Minibinder designs against a Rotaria dehydrogenase domain

The starting design was an 88-residue minibinder set against the D-isomer specific 2-hydroxyacid dehydrogenase NAD-binding domain-containing protein of Rotaria sp. Silwood2, possibly a single domain of it.

Target sequence: MSDSTIGIVGLGRIGLAIARRLQSMAIKKILYSGTRKKQFDSDEDKQLFSFVPFDQLLEESDFVIISCSLNSQTKNMFDSCAFKKMKKDAILINVSRGEIVDQDALYDALTTGKIAAAGNSNI

Starting design: LRRRFELLARVGEGLARFVVIRDGDVITVTVEKDGRRYTKEIPANDIEVDALEIEAYIKRFVPAEDRVIVIQDDDGNVLAVVIIRPRQ

Predicted structure:
Amino acid sequence: MSDSTIGIVGLGRIGLAIARRLQSMAIKKILYSGTRKKQFDSDEDKQLFSFVPFDQLLEESDFVIISCSLNSQTKNMFDSCAFKKMKKDAILINVSRGEIVDQDALYDALTTGKIAAAGNSNI
Amino acid sequence: LRRRFELLARVGEGLARFVVIRDGDVITVTVEKDGRRYTKEIPANDIEVDALEIEAYIKRFVPAEDRVIVIQDDDGNVLAVVIIRPRQ
Repeated sequence: MSDSTIGIVGLGRIGLAIARRLQSMAIKKILYSGTRKKQFDSDEDKQLFSFVPFDQLLEESDFVIISCSLNSQTKNMFDSCAFKKMKKDAILINVSRGEIVDQDALYDALTTGKIAAAGNSNI
Repeated sequence: LRRRFELLARVGEGLARFVVIRDGDVITVTVEKDGRRYTKEIPANDIEVDALEIEAYIKRFVPAEDRVIVIQDDDGNVLAVVIIRPRQ
């Protein structure tokens, strides 16, 4: 079975919770990026989670979950360049601050078909 | 406590907007598609029942082959709505 790849930008609590609920639907691979690699205790988690560069996460992920903190390094982290690297059928889910995504670039990416969907929650 | 999730997705030739708001005991699902606005109010009940009702309503506005999944936290707040298209 060909399974979807989940990419988590900033391995935070909410992003991890979403990924684990999606995992129960036959997802076998979770990529994450951030400032540091996370240590996992179980062999199952060590095989499930892969720490990768941001660009690789964008290129390989079917679901991209933003759960990093807003700071000078993450503001507008998702811009036109980022969307060009994402998969055409990718789904972006932002559960963090809106300023991590360039909203004009996002709208352009959706309307021109660079990605399939984008969601955000009020936190 | 009011929680809001918004999804903007390509459906057919255009974009559709899906908004799920939980405000106390009421869940409001709003769909904006093809220049029209549709709204359903769902009494908040059991977390699993609520998810199924939200999924069923949103599924009326996407292709039949698509799957709609609502992801909630332990308190029943919507964390995400995902529309999954079957692969070619």

The binder's first strand ran alongside target Ala116 to Asn122, joined to it by backbone hydrogen bonds from binder Arg4, Glu6, Leu8 and Arg10. Its fifth and sixth strands covered a hydrophobic surface that included target Ile18, Leu22, Met25, Phe63 and Ile93. Binder Asp74 formed a salt bridge with target Arg21, and binder Arg87 another with target Asp62.

All structures and outcomes here were predicted by a model, and none was verified by experiment. Every replacement was made in the binder, and each design was compared with the parent sequence, meaning the highest-ranked one at that point.

Design 1. Replacing Glu6 with Tyr and Asp73 with Thr was expected to reduce affinity greatly. Tyr6 kept the backbone hydrogen bond to target Asn120, while Thr73 gave up a marginal contact with target Arg21. The neighbouring binder Asp74 also lost its salt bridge to that arginine, which may have mattered more.

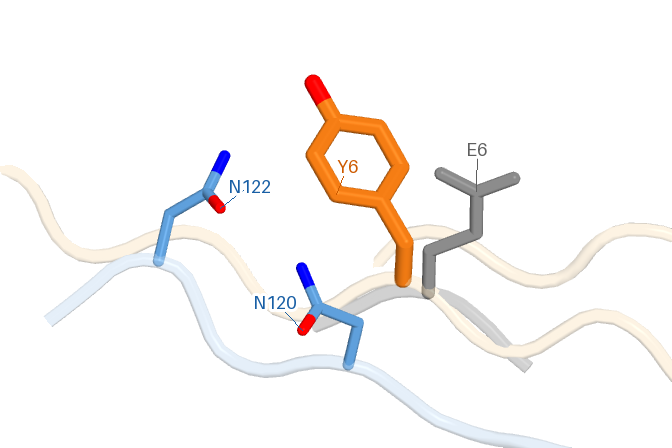
Glu6 to Tyr near target Asn120 and Asn122, with the old side chain in gray, the new one in orange and target residues in blue. These views use one predicted model apiece and draw its polar contacts as dashes; only those that persist from model to model count as bonds in the text.

Design 2. With Leu7 changed to Val and Leu79 to Phe, the design ranked worse. The shorter Val7 met target Gly119 instead of Ala118, and Phe79 rested on target Ile18 as the leucine had. Binder Phe5 gained contact with target Ile93. Both replacements stayed hydrophobic, so a poorer match of shape was a plausible cause.

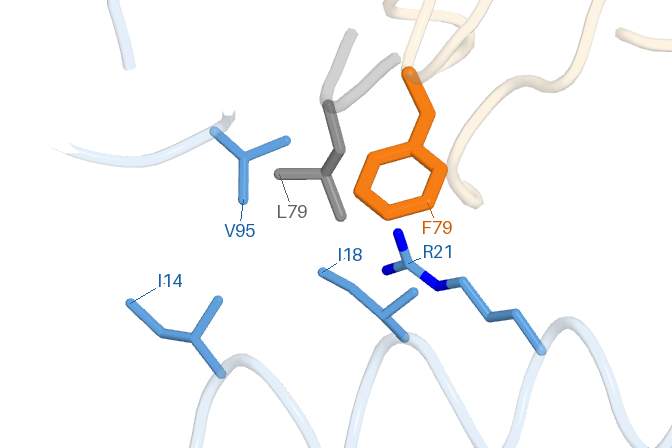
Leu79 to Phe, with target Ile14, Ile18, Arg21 and Val95.

Design 3. Ala9 to Leu, Arg10 to Tyr and Ala80 to Phe made predicted binding much weaker. The model could not place the binder reliably, so the new contacts were unknown. The two alanines had sat against target Ala117 and Ile93, and Arg10 against target Gly113. Larger side chains may have crowded these close approaches.

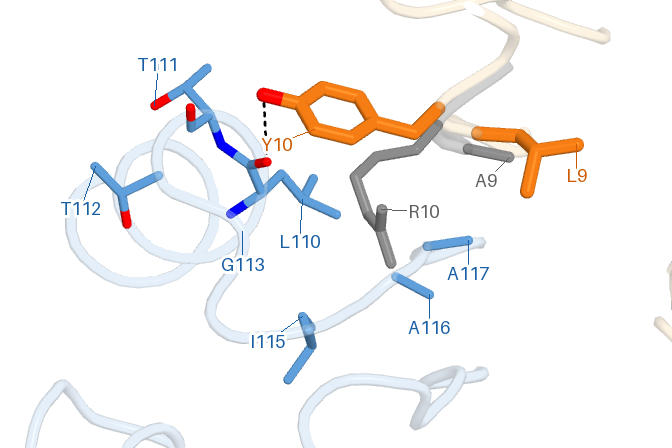
Arg10 to Tyr and Ala9 to Leu, beside target Leu110, Gly113, Ala116 and Ala117.

Design 4. After Arg2 to Lys, Ile47 to Val and Ile69 to Thr, the ranking was essentially unchanged. Lys2 only grazed target Asn122, like the arginine, and position 47 stayed clear of the target. Thr69 lost the isoleucine's contact with target Met25, which therefore appeared to contribute little. The parent sequence was retained.

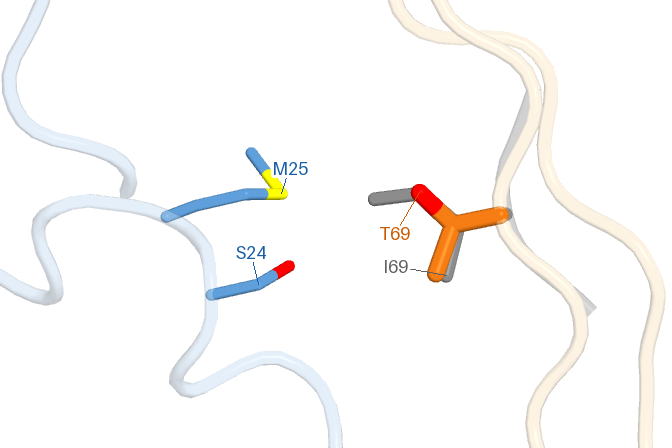
Ile69 to Thr, next to target Ser24 and Met25.

Design 5. Arg2 to Glu together with Val82 to Phe was expected to enhance affinity. Val82 had reached only target Phe63, whereas the phenylalanine also met target Ile18, Leu22, Ile91 and Ile93. Glu2 made a backbone-mediated hydrogen bond with target Asn122, and binder Phe5 gained target Ile93, although binder Ile71 lost target Leu22. Filling a hydrophobic hollow with an aromatic ring was the likelier benefit, but neither replacement was tested alone. This became the parent sequence.

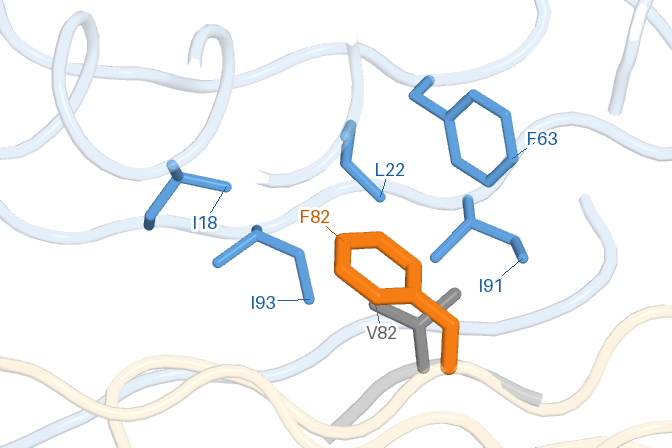
Val82 to Phe among target Ile18, Leu22, Phe63, Ile91 and Ile93.

Design 6. The combination of Asp50 to Asn, Arg60 to Gln and Asp66 to Trp ranked better. None of these positions, the first two in the binder's helix and the last in a loop, held a lasting contact with the target before or after. Elsewhere, binder Ile71 gained target Ile18, binder Arg85 formed a salt bridge with target Asp89, and binder Ala9 left target Ala117. Any benefit was presumably indirect. All three replacements were carried forward.

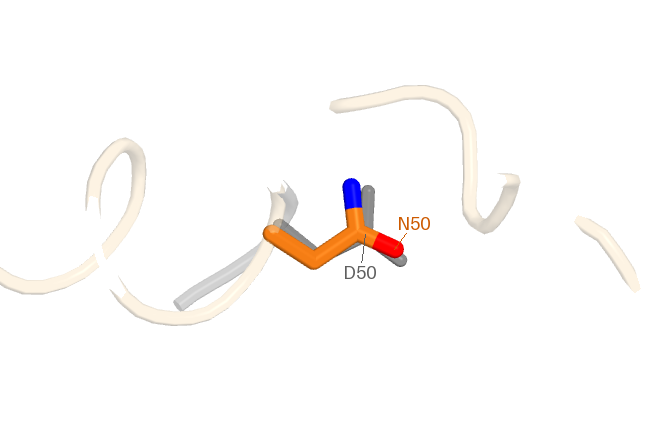
Asp50 to Asn, with no target residue close enough to be drawn.

Design 7. Predicted binding was much weaker with Arg4 to Thr and Gln72 to Arg. Thr4 kept the strand pairing with target Asn122 but lost a further hydrogen bond to it. Arg72 still bonded to target Arg21 through its backbone, as binder Asp73 now did too, but brought a like charge near it. Binder Ile71 and Phe82 both left target Ile18, and Phe82 also left target Ile91, suggesting a looser hydrophobic core.

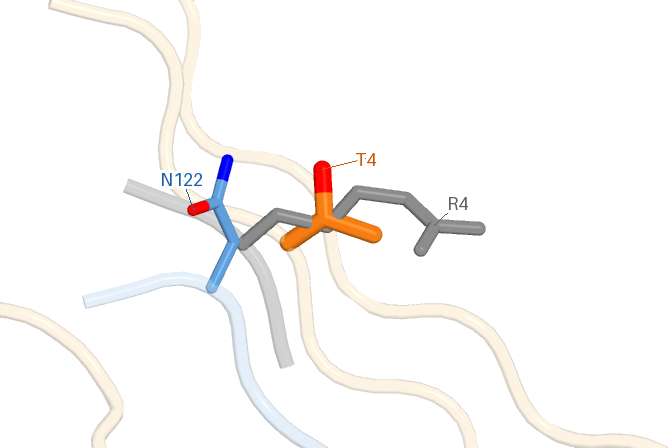
Arg4 to Thr, beside target Asn122.

Design 8. Leu15 to Met and Asp74 to Phe gave a design that ranked far worse. Leu15, in the second strand, had lain against target Tyr107 and Leu110, but methionine only brushed the latter. Phe74 could not form the salt bridge with target Arg21. Binder Leu79 and Phe82 also lost target Ile18, and new contacts with target Met1 and Asp3 apparently did not compensate.

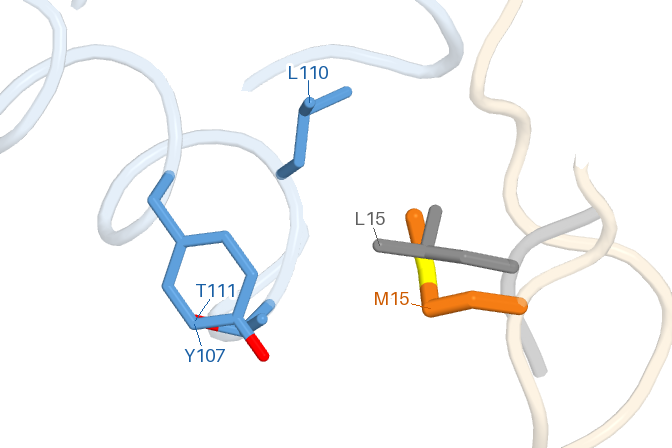
Leu15 to Met, with target Tyr107, Leu110 and Thr111.

Design 9. A large reduction in affinity was expected from Arg4 to Lys, Ile69 to Val and Ala80 to Val. Lys4 kept its hydrogen bonds with target Asn122, and Val69 still met target Met25. Val80 pressed on target Ile93, which the alanine had only skimmed, while binder Ile71 and Leu79 lost target Ile18 and binder Phe5 lost target Gly119. The extra bulk at position 80 may have propped the surfaces apart.

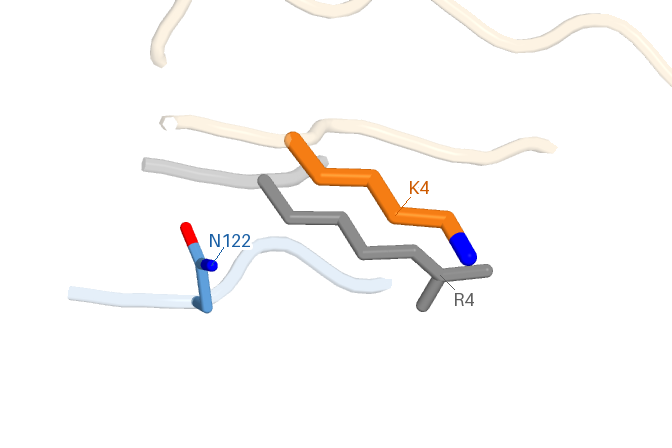
Arg4 to Lys, beside target Asn122.

Design 10. Changing Phe5 to Lys and Arg85 to Trp made predicted binding far weaker, and no dependable arrangement of the complex emerged. Phe5 had covered target Ile93 and the strand from Gly119 to Ser121, a site probably ill suited to a charged side chain. Tryptophan also could not reproduce the salt bridge from binder Arg85 to target Asp89.

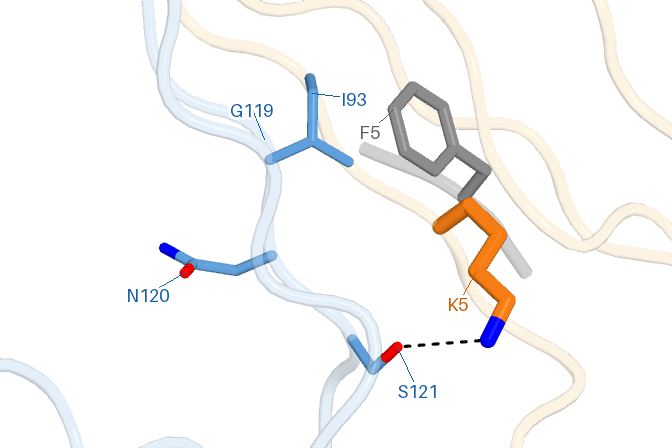
Phe5 to Lys, with target Ile93, Gly119, Asn120 and Ser121.

Design 11. The design with Phe5 to Arg, Gln72 to Ile and Phe82 to Ile ranked far worse. Arg5 retained only target Ser121, Ile82 reached only target Leu22 and Ile93, and Ile72 lost the backbone bond to target Arg21. Binder Arg4 no longer paired with target Asn122, and the salt bridge from binder Asp74 broke. Removing both rings seemed to loosen the whole interface.

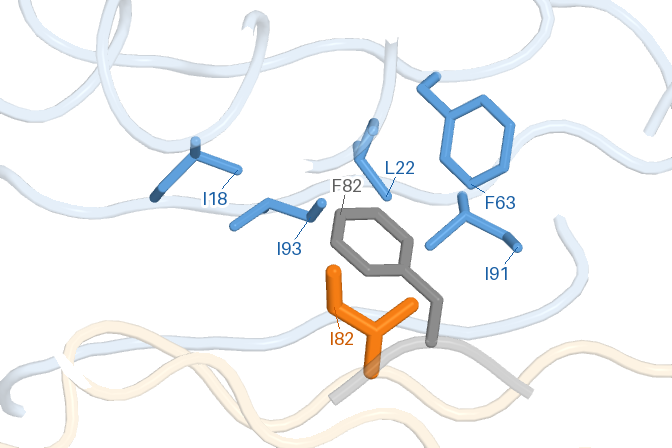
Phe82 to Ile among target Ile18, Leu22, Phe63, Ile91 and Ile93.

Design 12. Phe5 to Arg, Arg37 to Glu and Leu79 to Tyr were expected to reduce affinity sharply. The binder's position was too uncertain for contacts to be read. Arg37 had lain outside the interface, so the likelier causes were the charge at position 5 and the larger, more polar ring where Leu79 had met target Ile18.

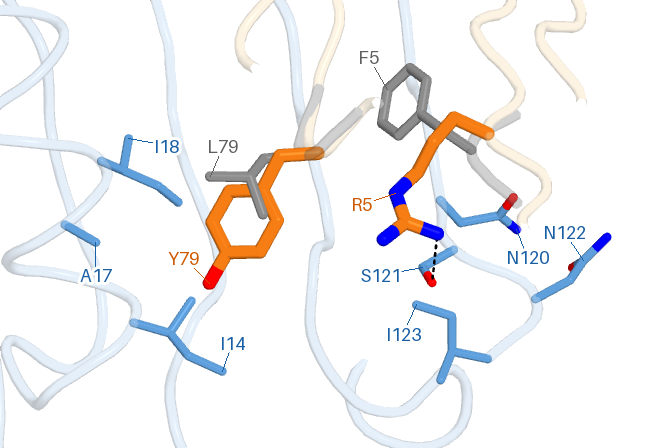
Phe5 to Arg and Leu79 to Tyr, near target Ile14, Ile18, Asn120 and Ser121.

Design 13. With Glu6 to Arg and Leu79 to His, predicted binding was much weaker. Arg6 preserved the backbone bond to target Asn120. His79 left target Ile18 and made only glancing contact with target Val95 and Ser121. Binder Ile71 and Phe82 lost target Ile18 as well, and binder Leu15 lost target Tyr107. A polar ring was probably a poor substitute for leucine on this nonpolar surface.

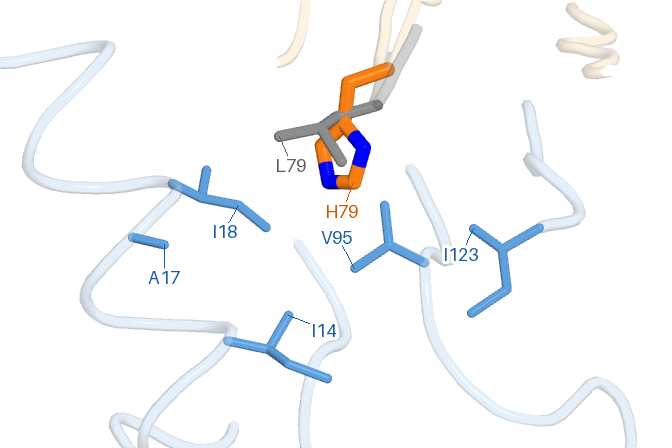
Leu79 to His, with target Ile14, Ala17, Ile18, Val95 and Ile123.

Design 14. Phe5 to Tyr, Ile71 to Leu and Arg87 to Lys ranked far worse. Tyr5 stayed on the target strand but lost target Ile93, and Leu71 kept target Arg21 while losing Ile18 and Leu22. Lys87 exchanged contacts with target Ser2 for a salt bridge with target Asp62. Binder Leu79 and Phe82 also left target Ile18. Though chemically conservative, these replacements appeared to spoil a close hydrophobic fit.

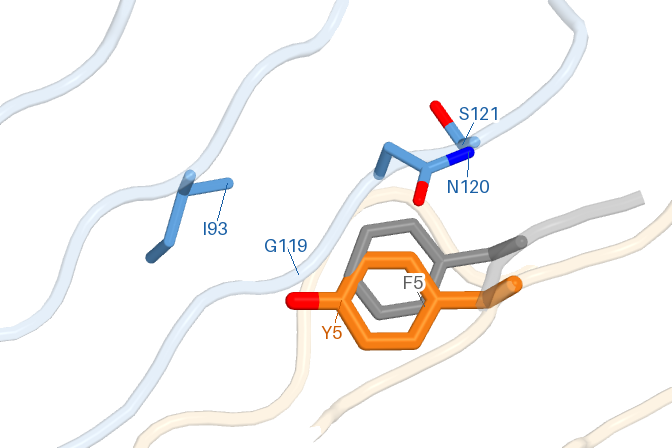
Phe5 to Tyr, with target Ile93, Gly119, Asn120 and Ser121.

Design 15. Affinity was expected to drop steeply after Glu6 to Gln and Phe82 to Met. Gln6 added a hydrogen bond and close contact with target Asn120. Met82, however, held only target Leu22 and Phe63, giving up Ile18, Ile91 and Ile93, and binder Leu15 lost target Tyr107. A slender, flexible side chain probably could not fill the hollow as the ring had.

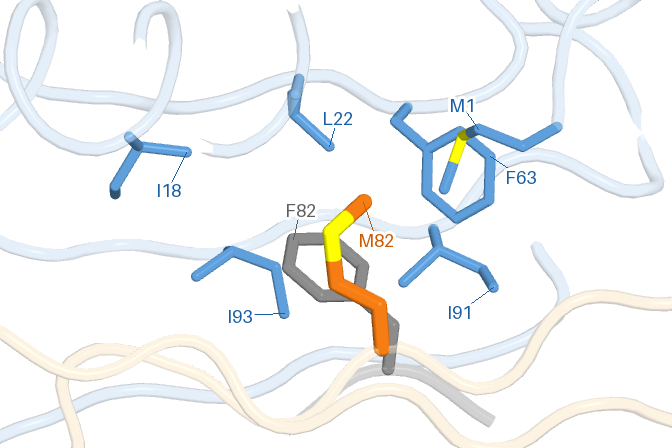
Phe82 to Met among target Met1, Ile18, Leu22, Phe63, Ile91 and Ile93.

Design 16. Val29 to Ile, Val49 to Arg and Glu55 to Arg made predicted binding stronger. Position 29 lay in the third strand and the others in the helix, and none engaged the target in either form. The contacts did not explain the gain, which might have reflected the binder's own packing or surface charge. This design became the parent sequence.

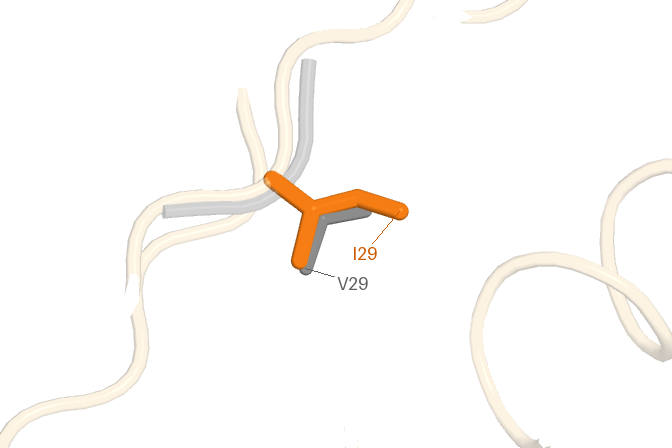
Val29 to Ile, with no target residue near enough to be shown.

Design 17. Replacing Phe5 with Asn, Arg67 with Lys and Arg85 with Glu left the design ranking far worse. Asn5 hydrogen-bonded to target Ser121 but no longer covered target Ile93, Gly119 or Asn120. Positions 67 and 85 lost faint contacts with target Met25 and Asp89, respectively. Binder Arg10 lost a bond to the backbone of target Leu110, and binder Arg87 approached the like-charged target Lys87. The new hydrogen bond seemed a poor exchange for the ring's packing.

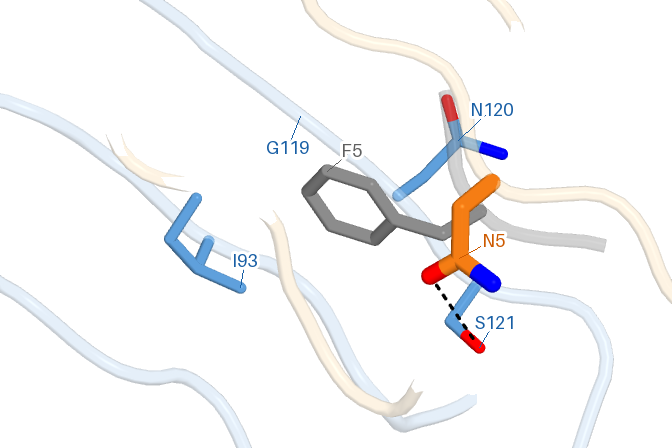
Phe5 to Asn, with target Ile93, Gly119, Asn120 and Ser121.

Design 18. Arg4 to His, Leu79 to Ser and Arg85 to Gln were expected to reduce affinity greatly. His4 maintained the hydrogen bonds with target Asn122, while the small Ser79 still touched target Ile18 but lost Ile123. Gln85 lost a slight contact with target Asp89. Binder Arg87 formed a salt bridge with that aspartate but neared target Lys87, and binder Arg10 left target Gly113. Reduced hydrophobic cover at position 79 was one plausible cause.

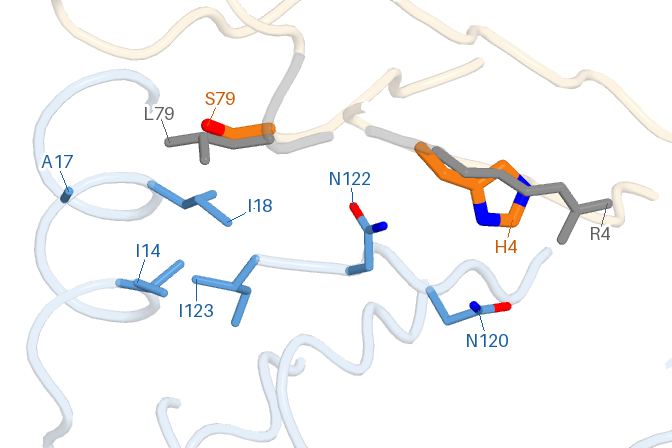
Leu79 to Ser and Arg4 to His, near target Ile14, Ile18, Asn122 and Ile123.

Design 16 was the best overall. It ranked far better than the starting design, and its interface was predicted with confidence. It carried Glu2 and Phe82 from design 5, Asn50, Gln60 and Trp66 from design 6, and its own Ile29, Arg49 and Arg55.

Final design: LERRFELLARVGEGLARFVVIRDGDVITITVEKDGRRYTKEIPANDIERNALEIRAYIKQFVPAEWRVIVIQDDDGNVLAVFIIRPRQ

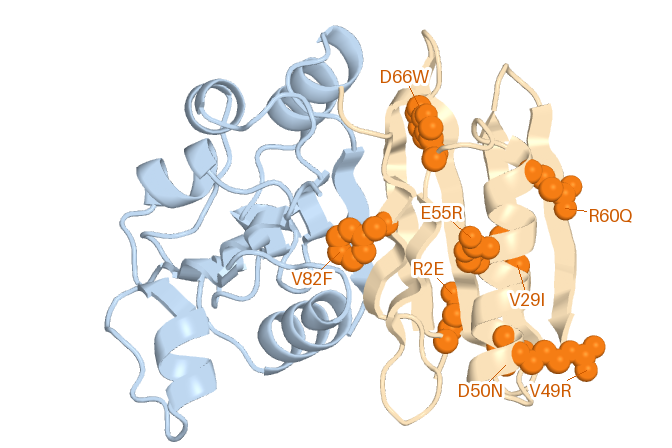
The whole final complex, with the target in pale blue, the binder in pale orange and side chains that differ from the start as orange spheres.

The predictions favored a binder that paired a strand with target Ala116 to Asn122 and fitted hydrophobic side chains closely beside it. Phenylalanine was preferred at binder position 82, in the hollow formed by target Ile18, Leu22, Phe63, Ile91 and Ile93, and at position 5, over target Ile93 and Gly119 to Ser121. Branched aliphatic residues suited the flanks, with binder Ile71 and Leu79 on target Ile18 and binder Leu15 on target Tyr107 and Leu110. An acidic residue at binder position 74 complemented target Arg21, whereas the contact from position 69 to target Met25 appeared dispensable.

The predictions argued against polar or charged residues at binder position 5, rings or serine at 79, aliphatic substitutes at 82 and added bulk at 80. Designs that drew the binder away from target Ile18 or broke the salt bridge to target Arg21 consistently ranked far worse, and new polar contacts did not rescue those that lost hydrophobic packing. Because every design combined replacements, these preferences remained inferences, best supported at positions 5, 79 and 82, where several alternatives were tried.